Changing a nanobody at its interface with RsbW

The target was RsbW from Cyanobacteriota: MPLPQITPLQVPSSLDSLAKVLSWFDQLYQSFIPKSVWLRCQLALAEGFTNAVRHAHKGLSSDLQIDLEVTVLEQQVEIRIWDFGSPFDLMKQIKDLPTDIDHHSGGGRGLKLMRDIADYLSYEQEEDGRNCLLIVKQFSTDY

The starting binder was a nanobody, numbered here sequentially along its chain: EVQLVESGGGVVQPGGSLRLSCVASRIDFSISLMAWYRQTPGNQRDWLATIAMNGITDYADSVKGRFTVSRDNAKNTVYLQMNSLRPEDTALYYCRDEWWDYWGQGTLVTVSS

In silico complex, binder last:
Amino acid sequence: MPLPQITPLQVPSSLDSLAKVLSWFDQLYQSFIPKSVWLRCQLALAEGFTNAVRHAHKGLSSDLQIDLEVTVLEQQVEIRIWDFGSPFDLMKQIKDLPTDIDHHSGGGRGLKLMRDIADYLSYEQEEDGRNCLLIVKQFSTDY
Amino acid sequence: EVQLVESGGGVVQPGGSLRLSCVASRIDFSISLMAWYRQTPGNQRDWLATIAMNGITDYADSVKGRFTVSRDNAKNTVYLQMNSLRPEDTALYYCRDEWWDYWGQGTLVTVSS
Repeated sequence: MPLPQITPLQVPSSLDSLAKVLSWFDQLYQSFIPKSVWLRCQLALAEGFTNAVRHAHKGLSSDLQIDLEVTVLEQQVEIRIWDFGSPFDLMKQIKDLPTDIDHHSGGGRGLKLMRDIADYLSYEQEEDGRNCLLIVKQFSTDY
Repeated sequence: EVQLVESGGGVVQPGGSLRLSCVASRIDFSISLMAWYRQTPGNQRDWLATIAMNGITDYADSVKGRFTVSRDNAKNTVYLQMNSLRPEDTALYYCRDEWWDYWGQGTLVTVSS
């Protein structure tokens, strides 16, 4: 497959979609990507998706769709997840993350995991009103 | 209904070891993010360790090097191996499915001389 390979998916905003999202992601695997890198990306995708459903869309219609996009490049994988939630709480959690995560018995744990995996992580509101979570994982070819 | 059932708690002397188990039913264990927490009276539950469906783990600093989380997906079971136990490890230990937000009932660990 020629690079960059850009593959979109749209699923309902429901945790029931997680199995489909992960199966879809695994179909995009290419053998030049180290398996350990791909497994870390899979975990980050799962955390990002569940965050969109559980927190960003809390109280919103089950008719909402979540758009995802995976971009495979020669030396990195990019995961984009769009949601319609408020960016305030997630941006605050990103800023506060590294200090005393052990004092927070539930919140922020998924963000810590994504941040530990990602070489670059951002969550920004776009002009169309959606928020985009961007997870970037870099790797060396053949490792 | 989803059930998470912890077992393996008990009384142990300082420096000893215990292995906790958590058996999950009626969830898709292969797409779960499982975690261990503990709670002492009058305090909130503290996170200890997490293990993802694909085996990636993470640990709280207070237990890193002493505790090891593992899972057996064929048995729908997550484990917590606790070594070099200290009196401050005395607590009620809980299993949690982080993504689906299910909790077990807990198993009591007492470390006393």

The site was largely helical. The target's L15, L18, A19, L22, L39, L43 and A46 offered a hydrophobic surface, bordered by its polar Q42, E47 and R54, with R109, K112 and L113 on another helix. The nanobody met it with all three CDRs and some framework. Every structure and outcome here comes from prediction, and none was measured at the bench. Each design was compared with the parent sequence, meaning the best one up to that point.

W99Y, in CDR3, was predicted to leave the stability of the complex about the same. Tryptophan had lain against the target's L18, L43, A46, E47 and T50 and hydrogen-bonded to E47. Tyrosine, another aromatic hydrogen-bond donor, kept everything except L43, although the binder's L33 lost touch with the target's L113. The parent sequence stayed.

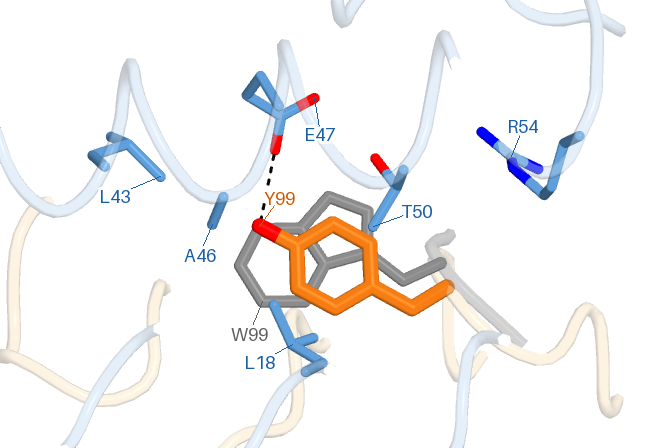
W99Y beside target L18, L43, A46, E47 and T50, with the old side chain gray, the new one orange and target residues blue. The close-ups each come from a single predicted structure, whose polar contacts are dashed; the description keeps to bonds found in a majority of the models.

The CDR2 pair N54Y/I56M was predicted to destabilize the complex severely and was dropped. N54 had hydrogen-bonded to the target's Q42 and L39 backbone, while I56 rested on its R40 and L43. The variant could not be placed reliably, so its contacts were unknown and neither change could be singled out.

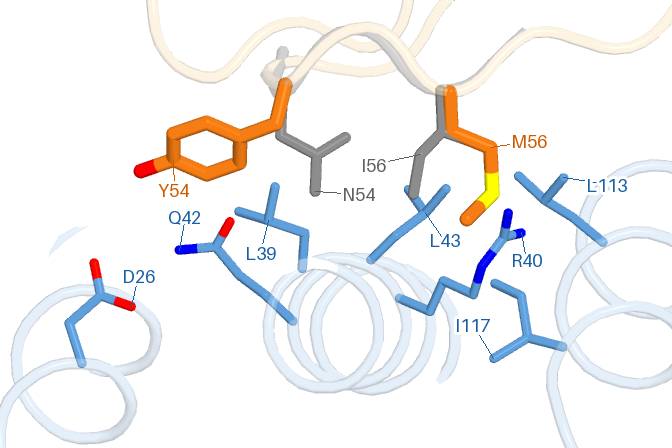
N54Y/I56M laid onto the earlier design's pose, near target L39, R40, Q42 and L43.

With N54V, the prediction was a large destabilization, and the change was discarded. Again no dependable binding geometry emerged. Valine is close to asparagine in size, but its side chain cannot hydrogen-bond, which suggested that the amide's links to the target's L39 and Q42 helped anchor CDR2.

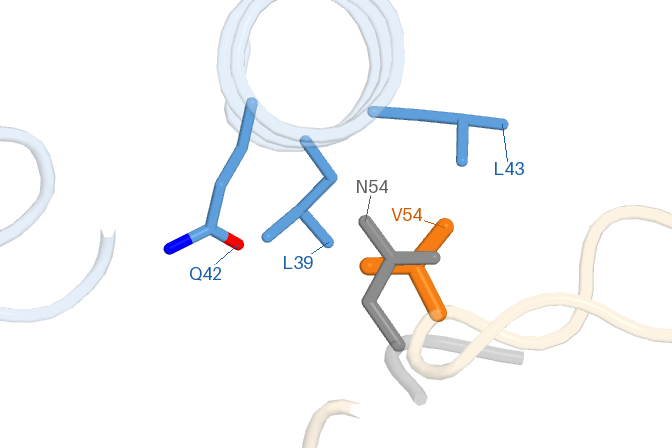
N54V with target L39, Q42 and L43.

I31M/A52G was predicted to destabilize the complex and was not kept. In CDR1, methionine retained isoleucine's contacts with the target's A19 and L22 and added L18. In CDR2, glycine only grazed the target's L43, which alanine had sat against, though the binder's M53 now reached it. Losing the methyl group or loosening the loop may have hurt, but the two changes were not separated.

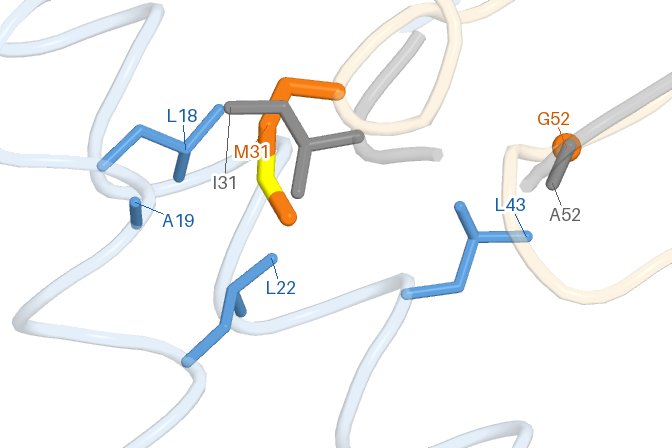
I31M/A52G with target L18, A19, L22 and L43.

A large destabilization was predicted for I56L/D101S, leaving the parent sequence in place. I56 had contacted the target's R40 and L43, whereas D101 in CDR3 had only brushed its R54. Leucine branches differently from isoleucine, and serine removes a charge. Either could have mattered, and the pose was too uncertain to say.

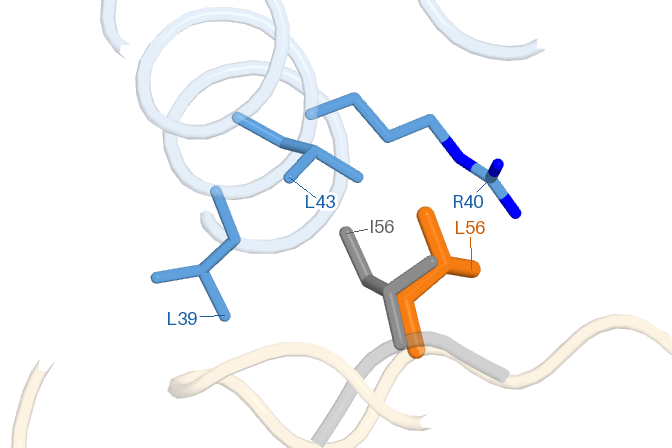
I56L with target L39, R40 and L43.

I56V was predicted to destabilize the complex and was set aside. One carbon shorter, valine touched the target's L39 in place of R40 and L43, and the binder's E98 lost its backbone hydrogen bond to the target's R54. Isoleucine's particular length and shape probably helped seat the nanobody.

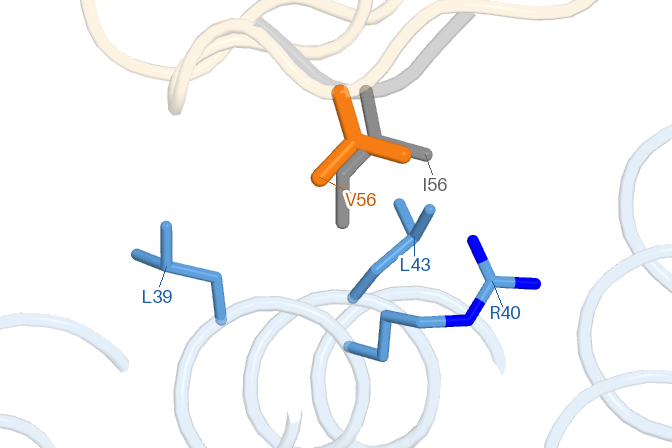
I56V with target L39, R40 and L43.

For R96K, in CDR3, predicted stability was essentially unchanged. Arginine had sat near the like charge of the target's R54, while lysine lightly touched its G106. The binder's D101 gained a salt bridge to R54, and its M53 and W100 reached the target's L43 and L18, respectively. These gains brought no clear benefit, so arginine remained.

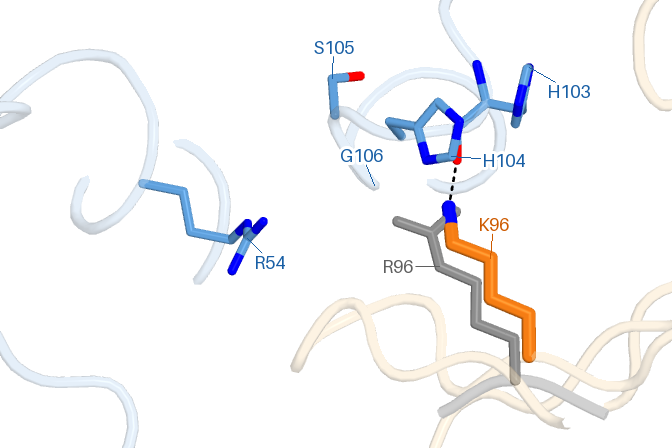
R96K with target R54 and the loop from H103 to G106.

D28N/W99Y was predicted to stabilize the complex and became the parent sequence. Tyrosine made the same contacts as before, including the hydrogen bond to the target's E47, and the binder's W100 picked up the target's L18. Since W99Y alone had been neutral, the gain seemed to need D28N, by itself or in combination. The contacts did not explain why, as neither residue at this CDR1 position steadily touched the target.

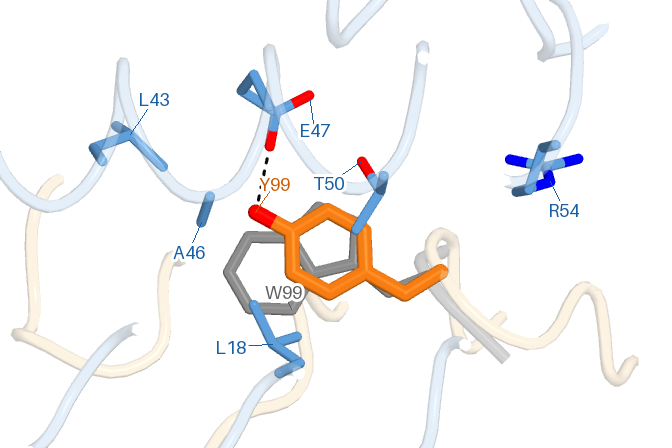
W99Y with target L18, L43, A46, E47, T50 and R54.

R96N/Y99S was rejected, being predicted to destabilize the complex greatly. Asparagine made no lasting contact, and serine traded all of tyrosine's interactions for a backbone hydrogen bond to the target's R54. New contacts appeared elsewhere, but the binder's I31 left the target's L22, and its D58 lost a salt bridge to the target's K112. Removing the ring was a plausible cause, though it was not isolated.

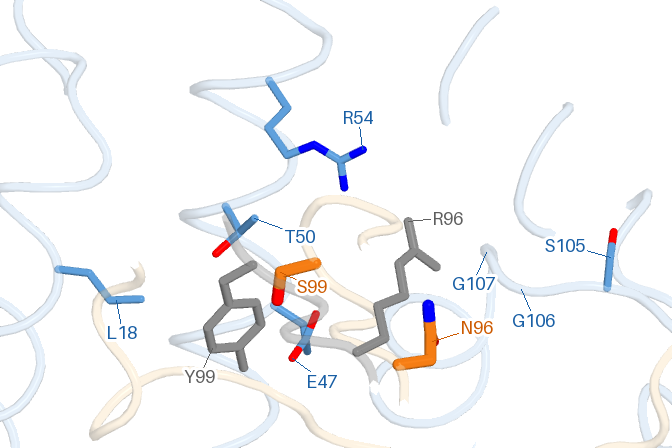
R96N/Y99S with target L18, E47, T50, R54 and G106.

The prediction for N54G/Y99H was a strong destabilization, and neither change was retained. Glycine gave up both hydrogen bonds of N54 and merely skimmed the target's D26. The smaller ring of histidine touched the target's A46 and E47 but lost L18, T50 and the hydrogen bond to E47. With CDR2 and CDR3 disturbed together, the cost could not be divided between them.

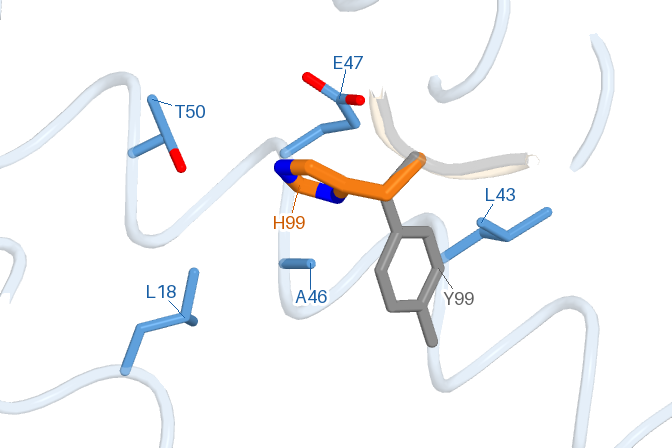
Y99H, with the old binder laid onto the new pose, near target L18, A46, E47 and T50.

L33V/Y99F was predicted to destabilize the complex sharply, so the parent sequence stood. Phenylalanine preserved tyrosine's packing but had no hydroxyl to offer the target's E47. In CDR1, valine exchanged leucine's faint contacts with the target's E47 and L113 for a faint one with L43. The missing hydrogen bond was a reasonable suspect, but valine could have contributed.

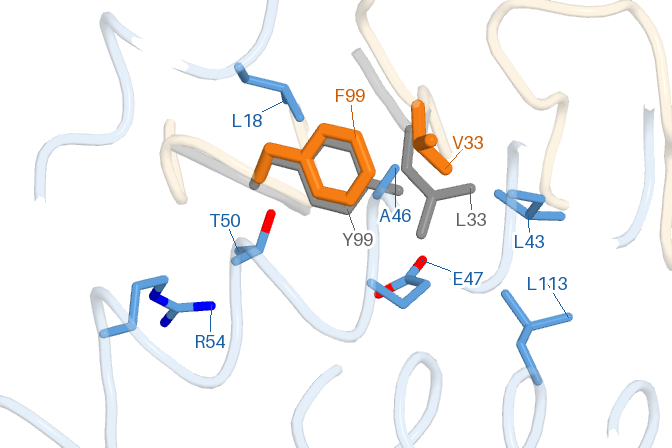
L33V/Y99F with target L18, L43, E47, T50 and L113.

M53F, in CDR2, was predicted to stabilize the complex and was carried forward. Methionine had by then been touching the target's L22, Q42 and L43. Phenylalanine kept all three and added A46. A broad, rigid ring probably filled this mostly hydrophobic patch better than a flexible chain.

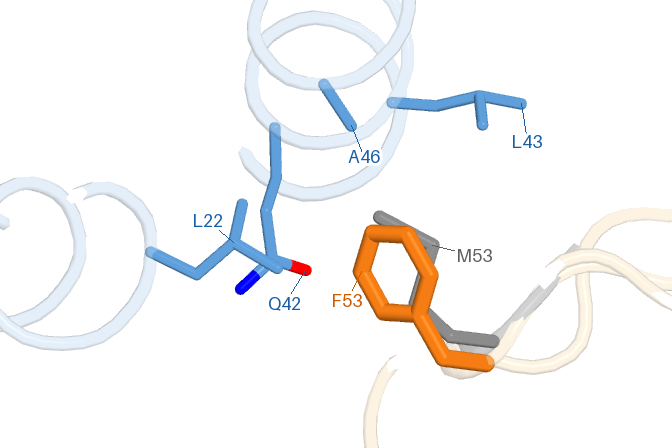
M53F with target L22, Q42, L43 and A46.

Stabilization was predicted for L33R/R96G, which became the new parent sequence. Where leucine had only grazed the target, R33 lay along its E47 and L113, formed a salt bridge with E47 and hydrogen-bonded to the G106 backbone, despite the nearby positive charge of the target's R109. Glycine at 96 gave up light contacts with the target's S105 and G106. Meanwhile R109 gained a hydrogen bond from the binder's Y37 and a salt bridge with its E98. Removing one arginine may have made room for this network around the other, but neither change was tested alone.

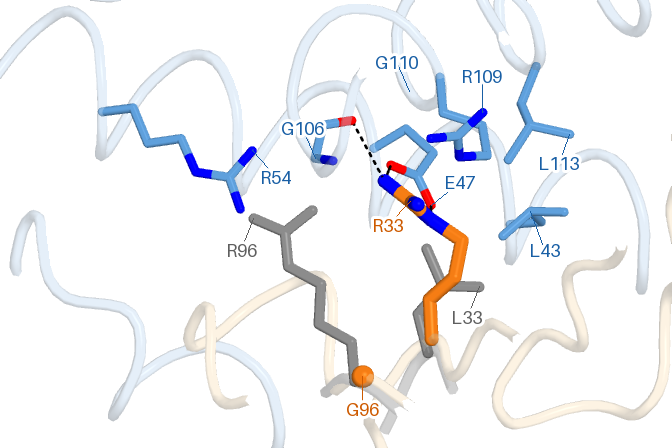
L33R/R96G with target E47, R54, G106, R109 and L113.

Y99E was predicted to destabilize the complex markedly and was not adopted. Glutamate gained a salt bridge to the target's R54, but lost the ring's contacts with L18 and T50 and put a negative charge beside E47. The binder's R33 also lost its packing against E47 and its bond to G106, and Y37 its bond to R109. One new ion pair apparently could not repay all that.

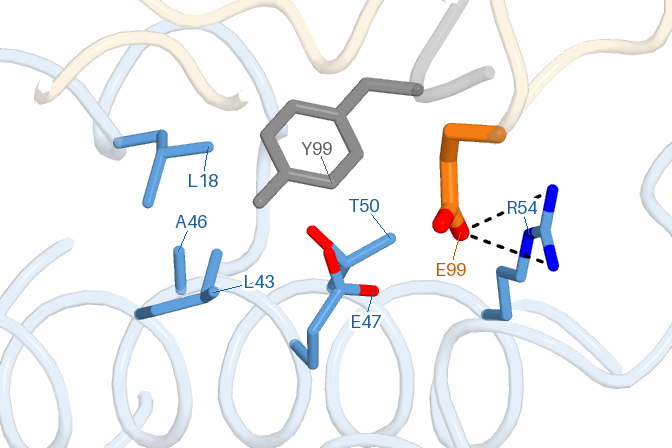
Y99E with target L18, E47, T50 and R54.

For D58G/Y99T, a large destabilization was predicted, and the parent sequence held. Glycine in CDR2 removed the salt bridge to the target's K112, along with an unfavorable approach to its D116. Threonine kept only the backbone hydrogen bond to the target's R54, its hydroxyl evidently too short in reach to replace tyrosine's. Both changes removed interactions, so neither could take the blame alone.

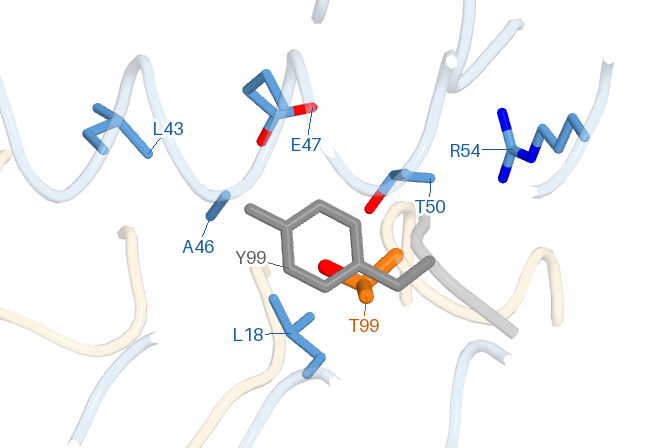
Y99T with target L18, L43, A46, E47, T50 and R54.

The best design overall carried D28N/L33R/M53F/R96G/W99Y. It was predicted to form a far more stable complex than the starting nanobody, with a confidently modelled interface.

Its sequence was: EVQLVESGGGVVQPGGSLRLSCVASRINFSISRMAWYRQTPGNQRDWLATIAFNGITDYADSVKGRFTVSRDNAKNTVYLQMNSLRPEDTALYYCGDEYWDYWGQGTLVTVSS

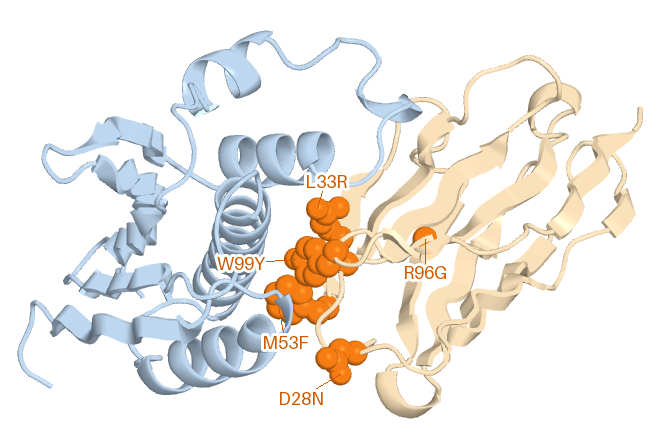
The whole final complex, with the target pale blue, the binder pale orange and side chains that differ from the start as orange spheres.

The predictions favored a binder that covered the target's hydrophobic surface and met its polar border with well-placed partners. Binder position 99 suited a large aromatic able to hydrogen-bond to the target's E47, either tyrosine or tryptophan. In CDR2, they favored phenylalanine at 53 against the target's L22, L43 and A46, asparagine at 54 for its Q42 and L39 backbone, and isoleucine at 56 against its R40 and L43. The binder's I31, A52 and W100 completed the hydrophobic cover.

On the charged side, the predictions favored arginine at binder position 33 together with glycine at 96, with R33 paired to the target's E47, E98 to its R109 and D58 to its K112. Asparagine at 28 helped alongside Y99 for reasons the contacts did not reveal. The clearest things to avoid were an acid at 99, loss of the amide at 54 and a shorter side chain at 56. Designs with a small residue, histidine or phenylalanine at 99 also fared badly in the predictions, though each carried a second change.